# Side-chain swaps in a nanobody against a SUKH-3 immunity protein

Target, the SUKH-3 immunity protein of a toxin-antitoxin system: MDRRELRNILLHTGLSPEAFELEDVHEHVPLPPDFWFLRGSSGGRWEIGLYERGVYDVREIHDTEDAACRALHHALTGRPAPS

Starting nanobody (VHH): EVQLVESGGGLVQPGGSLRLSCAASGFRLHVHTTYWVRQAPGKGLEWVSEISPGGRYTKYPDSVKGRFTISRDNAKNTLYLQMNSLRPEDTAVYYCAKPRGFLGPGDFDYRGQGTLVTVSS

Predicted complex (target, then binder):
Amino acid sequence: MDRRELRNILLHTGLSPEAFELEDVHEHVPLPPDFWFLRGSSGGRWEIGLYERGVYDVREIHDTEDAACRALHHALTGRPAPS
Amino acid sequence: EVQLVESGGGLVQPGGSLRLSCAASGFRLHVHTTYWVRQAPGKGLEWVSEISPGGRYTKYPDSVKGRFTISRDNAKNTLYLQMNSLRPEDTAVYYCAKPRGFLGPGDFDYRGQGTLVTVSS
Repeated sequence: MDRRELRNILLHTGLSPEAFELEDVHEHVPLPPDFWFLRGSSGGRWEIGLYERGVYDVREIHDTEDAACRALHHALTGRPAPS
Repeated sequence: EVQLVESGGGLVQPGGSLRLSCAASGFRLHVHTTYWVRQAPGKGLEWVSEISPGGRYTKYPDSVKGRFTISRDNAKNTLYLQMNSLRPEDTAVYYCAKPRGFLGPGDFDYRGQGTLVTVSS
């Protein structure tokens, strides 16, 4: 699963589009005050976490985009991502 | 689909307390900033509290600060408003809400019927 697939899944779950940010795929200007994020990090890794009022709280680091996308899907929906 | 169901309103004397509940379905409360808003008879909507998705940040207008407390139970997917030291001016229909879209013009999703709070002697 990549970020484009994740975006499409999340938009069909009734989430506000501004509730999440997916680097290079689903971003907002101006930044919303609070959102869940998935972004690239050093060493080719991927971070997921929660941004609130100026503070990024990185919750998980994953070696692949697929693993990060599946983790964020679970965090936001409480369910595993579709295979 | 997305539903918000408010409960816990009623008639209470000045100085009394009530706890309102908002049961959410169709989405997880921790995903969005969520709000309590109220509408007094003949008045517009007034925001009375908000809680951030992580729960770290809460906000209240001066009119209720120190008397009202927003909280959330993620396991029950339920938002609460504890109202203490109630005054006649707090009489209103209370709604819970989530944003429909951040950049939409005043676009809150408050789809419940609300719950009536009446503060009177």

The target site included strand residues Asp34 to Trp36 and Leu50 to Glu52, loop residues Leu15, Ser16 and Arg53, and helical residues Ala75 and Leu76. The binder's CDR1 loop lay against target Leu15, Trp36 and Leu76, and its CDR2 against target Glu52 and Arg53. Numbering is sequential along each chain and follows no antibody scheme. All structures and effects on binding were computed, not measured.

## 1. Val31Lys + Thr33Val + Pro53Gly

With Val31Lys + Thr33Val + Pro53Gly, the binder was predicted to grip the target far worse. Originally, binder Val31 touched target Leu15 and Leu76, Thr33 hydrogen-bonded to target Asp34, and Pro53 rested on target Asp34 and Leu50. The variant could not be placed reliably. A charge among leucines, a missing hydroxyl and a looser backbone may each have contributed. The starting nanobody remained the working design.

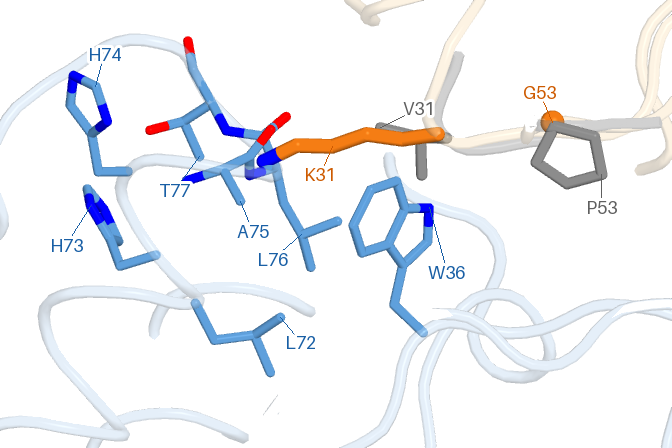
Val31Lys and Pro53Gly overlaid on the earlier pose near target Trp36, Ala75 and Leu76, with old side chains gray, new ones orange and target residues blue. Dashes in these pictures mark polar contacts in a single prediction; the discussion ignores those that don't recur across predictions.

## 2. His30Ile

With His30Ile in place, predicted binding fell. Isoleucine preserved the packing and backbone hydrogen bond with target Trp36 but could not reproduce histidine's bond to the target Ala75 backbone. Binder Arg28 bonded there instead, while His32 lost its contact with target Leu15 and its bond to target Ser16. Histidine's polar ring seemed the better match and was retained.

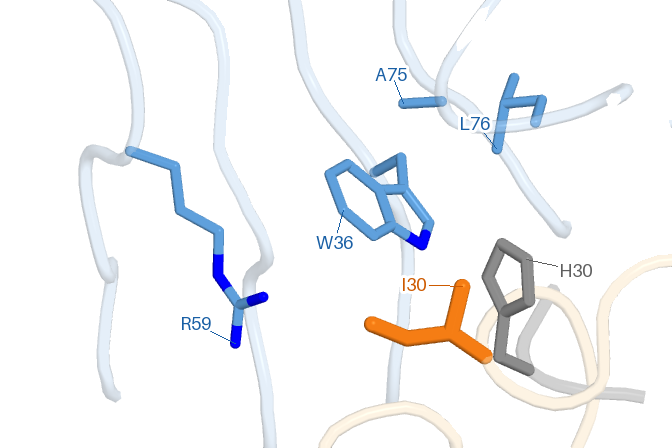
His30Ile beside target Trp36, Arg59, Ala75 and Leu76.

## 3. Arg100Ser

Arg100Ser left the modelled binder no more or less sticky toward the target. Both side chains at this CDR3 position only grazed target Ser16 and Pro17, suggesting that the charge contributed little. The swap was not adopted.

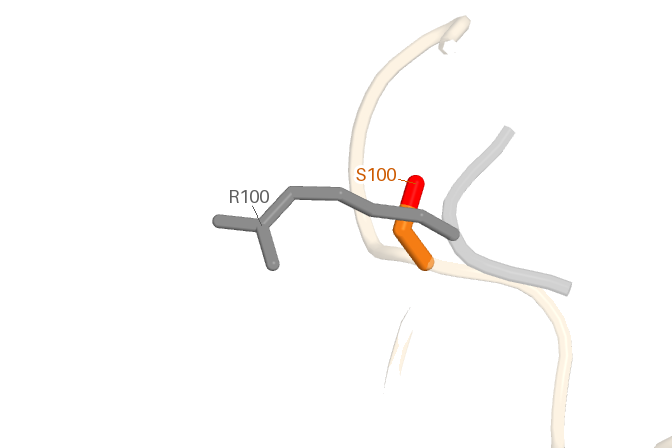
Arg100Ser, with no target residue near enough to be drawn.

## 4. Val31Ile + His32Leu + Pro99Arg

With Val31Ile + His32Leu + Pro99Arg, the binder's predicted grip worsened. Ile31 met the same target leucines as valine had. Leu32 reached target Ala19 but gave up target Leu15 and Ser16, including the hydrogen bond, and Arg99 lost proline's glancing contact with target Ser16. No single swap could be blamed, and none was kept.

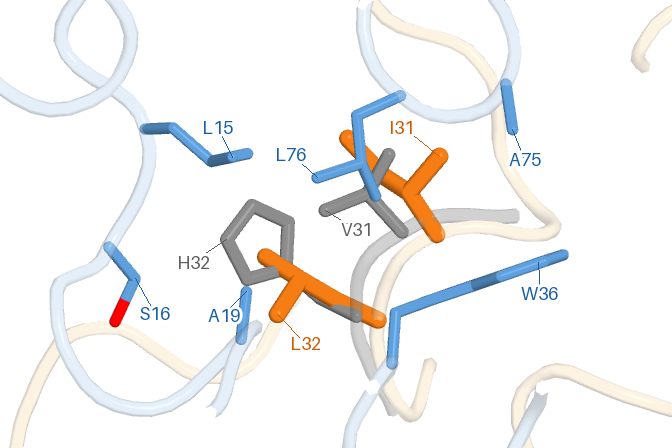
Val31Ile and His32Leu among target Leu15, Ser16, Ala19 and Leu76.

## 5. Pro53Ile

With Pro53Ile in place, computed binding rose. Isoleucine retained proline's packing against target Asp34 and Leu50 and added target Phe35. New backbone hydrogen bonds joined binder Ile53 to target Asp34, and binder Gly55 and Arg56 to target Glu52, although binder His32 lost its Leu15 contact and Ser16 bond on the target. The larger hydrophobic side chain probably seated CDR2 more snugly against the strands. This became the working design.

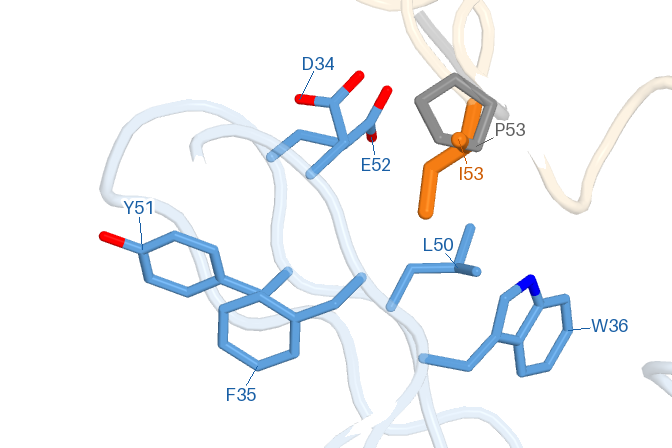
Pro53Ile against target Asp34, Phe35, Leu50 and Glu52.

## 6. Arg56Phe + Tyr57Asp + Leu103Phe

Arg56Phe + Tyr57Asp + Leu103Phe rendered the binder far less sticky in the prediction. Binder Arg56 had formed salt bridges with target Glu52 and Asp57, Tyr57 had lain against target Glu52 and Arg53, and Leu103 had lacked a consistent partner. No dependable pose emerged. Removing a positive charge and adding a negative one beside an acidic patch was a plausible cause. The set was discarded.

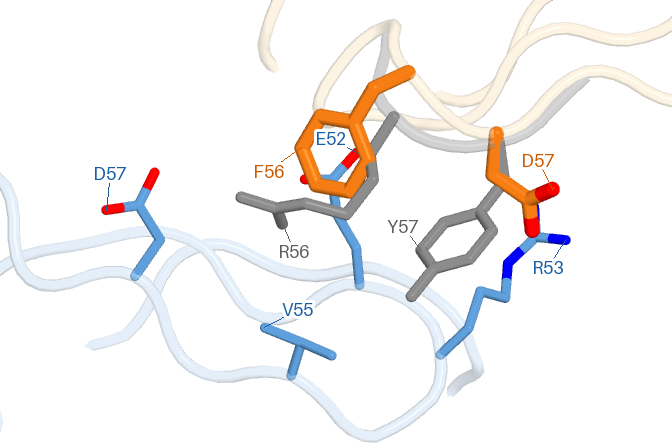
Arg56Phe and Tyr57Asp overlaid on the earlier pose, with target Glu52, Arg53, Val55 and Asp57.

## 7. Arg28Ile + Ile53Ala + Arg56His

With Arg28Ile + Ile53Ala + Arg56His, the binder was expected to grip worse. Ile28 settled on target Thr77, which arginine had only brushed, but the short Ala53 no longer reached target Phe35 or Leu50. His56 hydrogen-bonded to target Glu52 without arginine's salt bridges. Binder His30 also released target Trp36 and Ala75, while His32 regained its bond to target Ser16. The losses apparently outweighed the gains, and the working design stood.

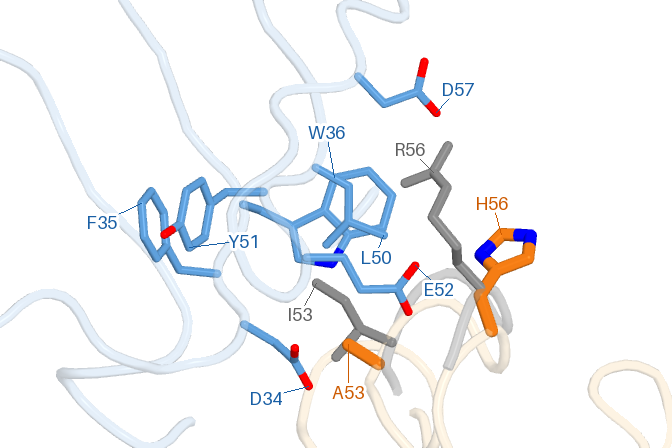
Ile53Ala and Arg56His with target Asp34, Phe35, Leu50, Glu52 and Asp57.

## 8. His32Tyr

With His32Tyr in place, predicted binding rose. In the working design, histidine had merely rested on target Ser16. Tyrosine held that contact, hydrogen-bonded to the Ser16 backbone and extended to target Ala19. Its longer, hydroxyl-tipped ring likely suited a surface offering both exposed backbone and a small nonpolar group. Tyr32 was carried forward with Ile53.

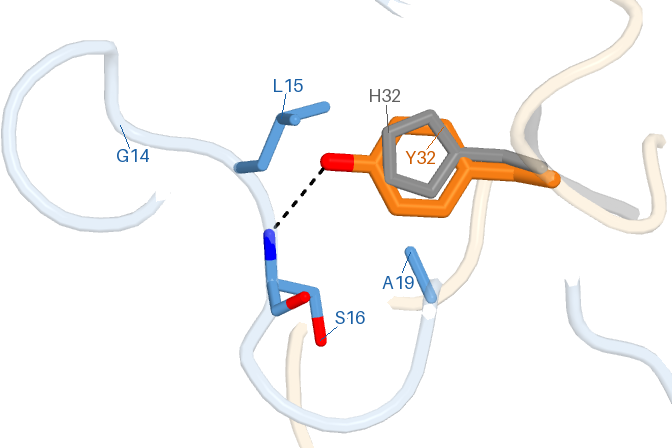
His32Tyr beside target Gly14, Leu15, Ser16 and Ala19.

## 9. Arg28Tyr + Tyr32Leu + Ile53Phe

Arg28Tyr + Tyr32Leu + Ile53Phe made the modelled binder less sticky. Tyr28 leaned on target Gly78, but Leu32 sustained none of tyrosine's contacts. Phe53 spread to target Ala19 and Trp36 while losing contact with target Glu52 and the backbone bond to target Asp34. Either the missing tyrosine or the bulkier residue 53 could have been responsible. All three swaps were dropped.

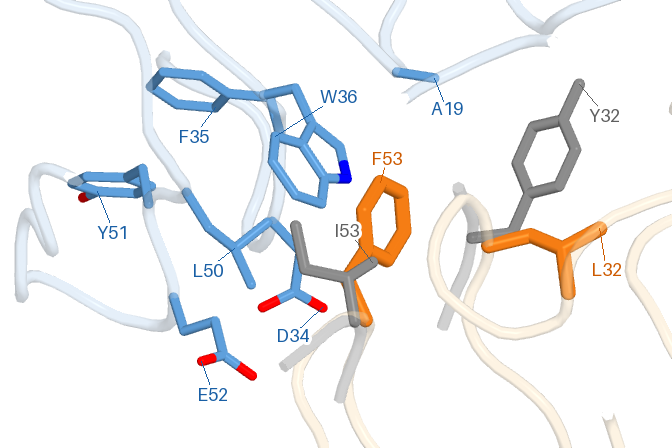
Ile53Phe and Tyr32Leu near target Ala19, Asp34, Phe35, Trp36 and Leu50.

## 10. Gly55Gln

With Gly55Gln, the binder was predicted to grip about the same. Either residue bonded to target Glu52 through its backbone, which may explain why the side chain mattered little. Binder Arg56 gained contact with target Val55, and Ile53 lost its backbone bond to target Asp34. Glycine stayed.

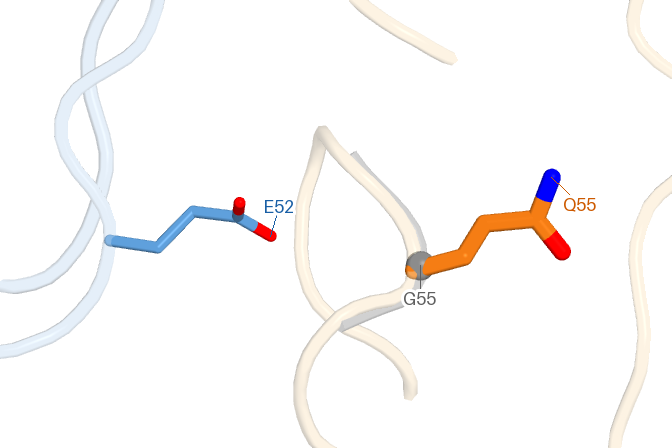
Gly55Gln next to target Glu52.

## 11. Arg56Gly

With Arg56Gly in place, computed binding fell sharply. Glycine removed the side chain that had paired with target Glu52 and Asp57, and the binder's position became uncertain. This lone swap showed that Arg56 mattered, probably through its charge, although added loop flexibility may also have hurt. Arginine was retained.

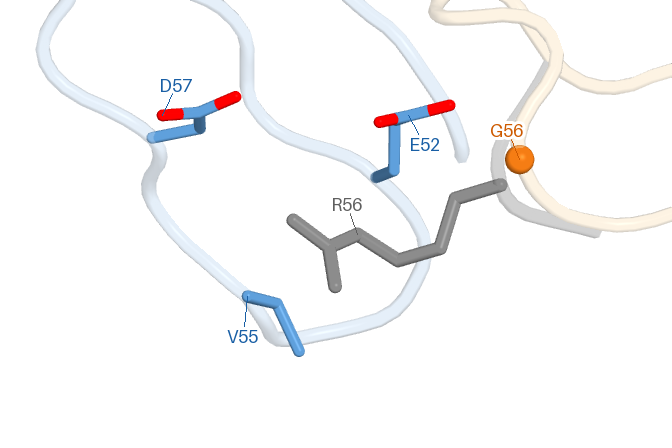
Arg56Gly overlaid on the earlier pose, with target Glu52, Val55 and Asp57.

## 12. Ile53Leu

Ile53Leu rendered the modelled binder far less sticky. Like isoleucine, leucine touched target Asp34, Phe35, Leu50 and Glu52, but it lacked the backbone bond to Asp34. Design 10 had lost that bond at no evident cost, so the contacts did not explain so large a drop. Isoleucine's branch next to the backbone may have helped shape the loop, and Ile53 was kept.

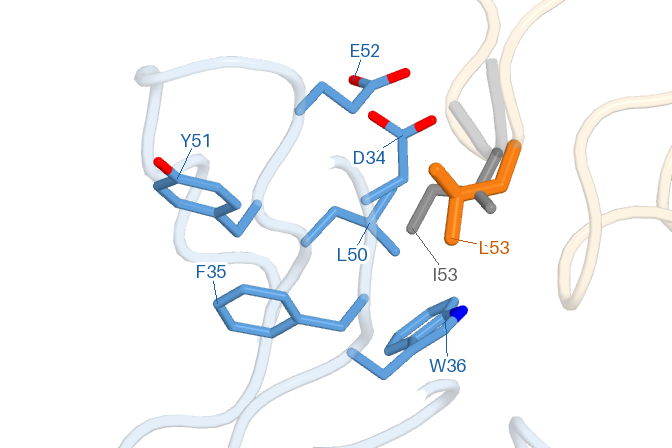
Ile53Leu against target Asp34, Phe35, Leu50 and Glu52.

## 13. Thr33Asn + Ile53Tyr + Gly101Asn

With Thr33Asn + Ile53Tyr + Gly101Asn, the predicted grip was far worse. Binder Thr33 had hydrogen-bonded to target Asp34, Ile53 had fitted against the target strands, and Gly101 had skimmed target Ser16 and Glu18. Without a trustworthy pose, crowding by tyrosine and disruption of the Asp34 bond remained conjectures. The working design was unchanged.

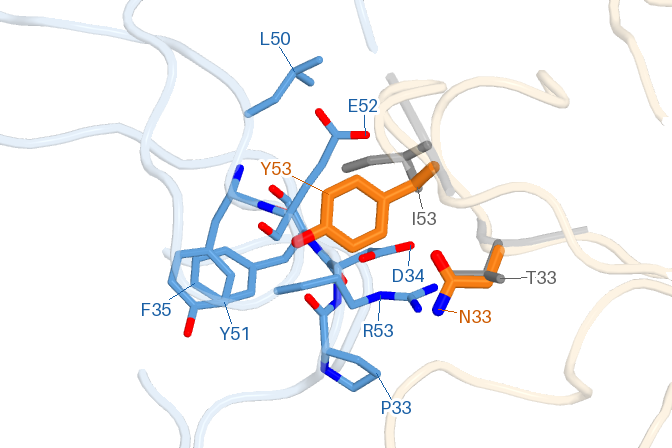
Ile53Tyr and Thr33Asn overlaid on the earlier pose near target Asp34, Phe35, Leu50 and Glu52.

## 14. Gly101Ser + Leu103Tyr + Gly104Ser

With Gly101Ser + Leu103Tyr + Gly104Ser in place, predicted binding rose. Where leucine had found no lasting partner, Tyr103 lay against target Glu18, Pro30 and Pro32 and hydrogen-bonded to the Pro30 backbone. Neighbouring binder Phe102 engaged target Ser16, Ala19 and Pro32, while binder Tyr32 left Ala19. Aromatic rings pack well against prolines, which may have helped recruit CDR3. Neither serine contacted the target consistently, but either could have shaped the loop. All three swaps entered the working design.

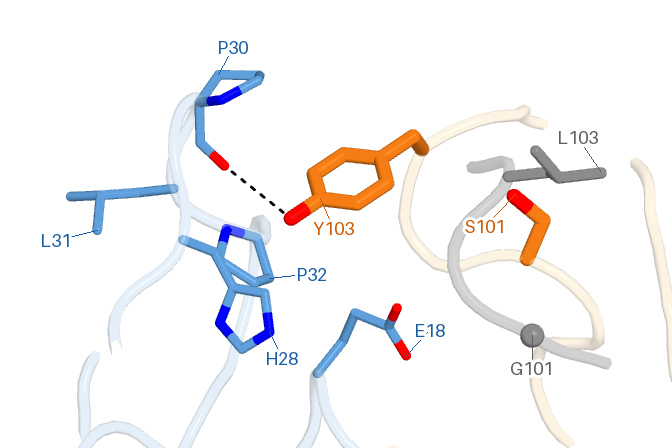
Leu103Tyr and Gly101Ser, with the old binder overlaid on the new pose, near target Glu18, Pro30 and Pro32.

## 15. Arg56Ser

Arg56Ser made the binder less sticky in the prediction. Serine kept the backbone bond to target Glu52 and added one from its side chain, but lost the Glu52 salt bridge and the contact with target Val55. Binder Ile53 also slipped off Glu52. A short, neutral side chain appeared to be a poor substitute for a long, charged one, and the swap was rejected.

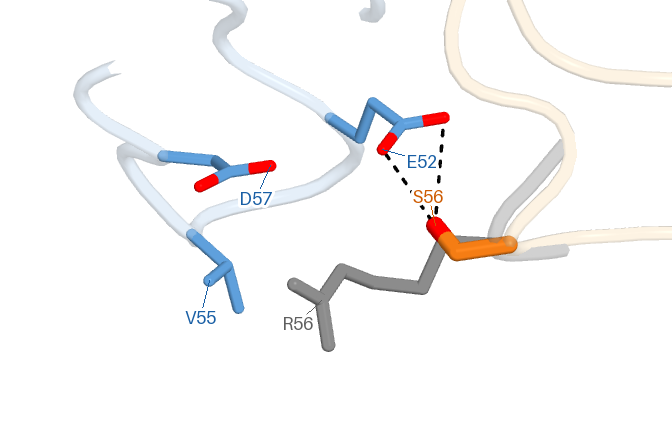
Arg56Ser beside target Glu52, Val55 and Asp57.

## 16. Ser52Thr

With Ser52Thr, the computed grip was about the same. Threonine preserved serine's hydrogen bond and packing with target Glu52 and also touched target Asp34 and Arg53, while binder Ile53 lost its backbone bond to Asp34. The shared hydroxyl probably made the two interchangeable. The working design kept serine.

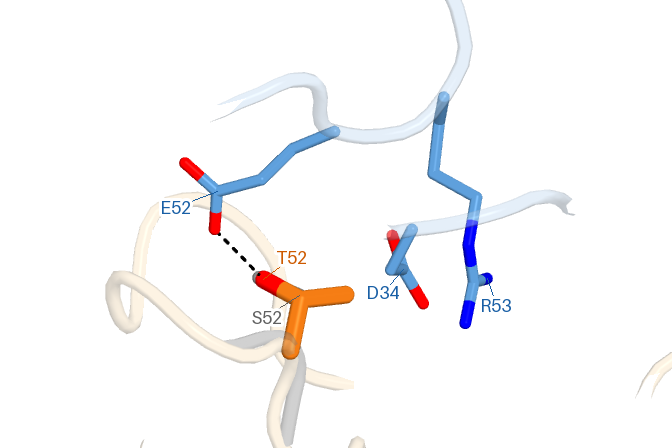
Ser52Thr among target Asp34, Glu52 and Arg53.

## Final design and target preferences

Design 14 was the best overall, carrying His32Tyr + Pro53Ile + Gly101Ser + Leu103Tyr + Gly104Ser. It was predicted to bind far better than the starting nanobody, with a confidently modelled interface.

Final sequence: EVQLVESGGGLVQPGGSLRLSCAASGFRLHVYTTYWVRQAPGKGLEWVSEISIGGRYTKYPDSVKGRFTISRDNAKNTLYLQMNSLRPEDTAVYYCAKPRSFYSPGDFDYRGQGTLVTVSS

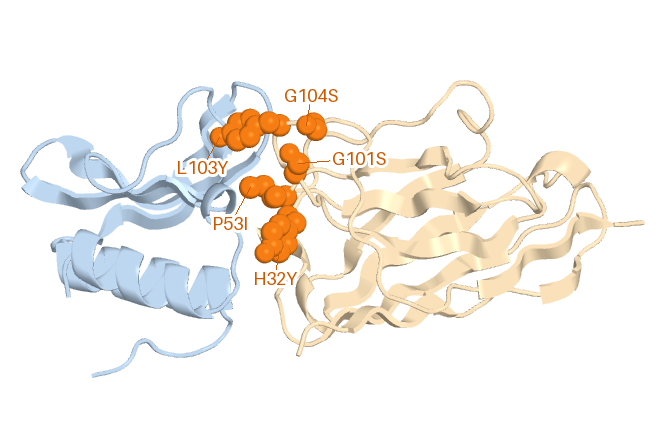
The whole final complex, with the target pale blue, the binder pale orange and side chains that differ from the start as orange spheres.

The predictions favored a binder that engaged the target with all three loops. In CDR1, they preferred rings able to hydrogen-bond to exposed backbone: His30 at target Ala75 and Tyr32 at target Ser16. Nonpolar Val31 and hydroxyl-bearing Thr33 also made contacts, but neither was swapped alone.

In CDR2, they favored the branched, hydrophobic Ile53 against target Phe35 and Leu50, and the positively charged Arg56 beside target Glu52. In CDR3, they favored aromatic Phe102 and Tyr103 around target Glu18 and Pro32, an arrangement seen only together with serines at binder positions 101 and 104.

The predictions argued against removing the charge at binder position 56, placing aliphatic residues at 30 or 32, or replacing Ile53, even with its isomer leucine. Alanine, phenylalanine and tyrosine at 53 also fared poorly, although these, like leucine at 32, appeared only alongside other swaps. The swaps tried at binder positions 52, 55 and 100 were tolerated without predicted benefit.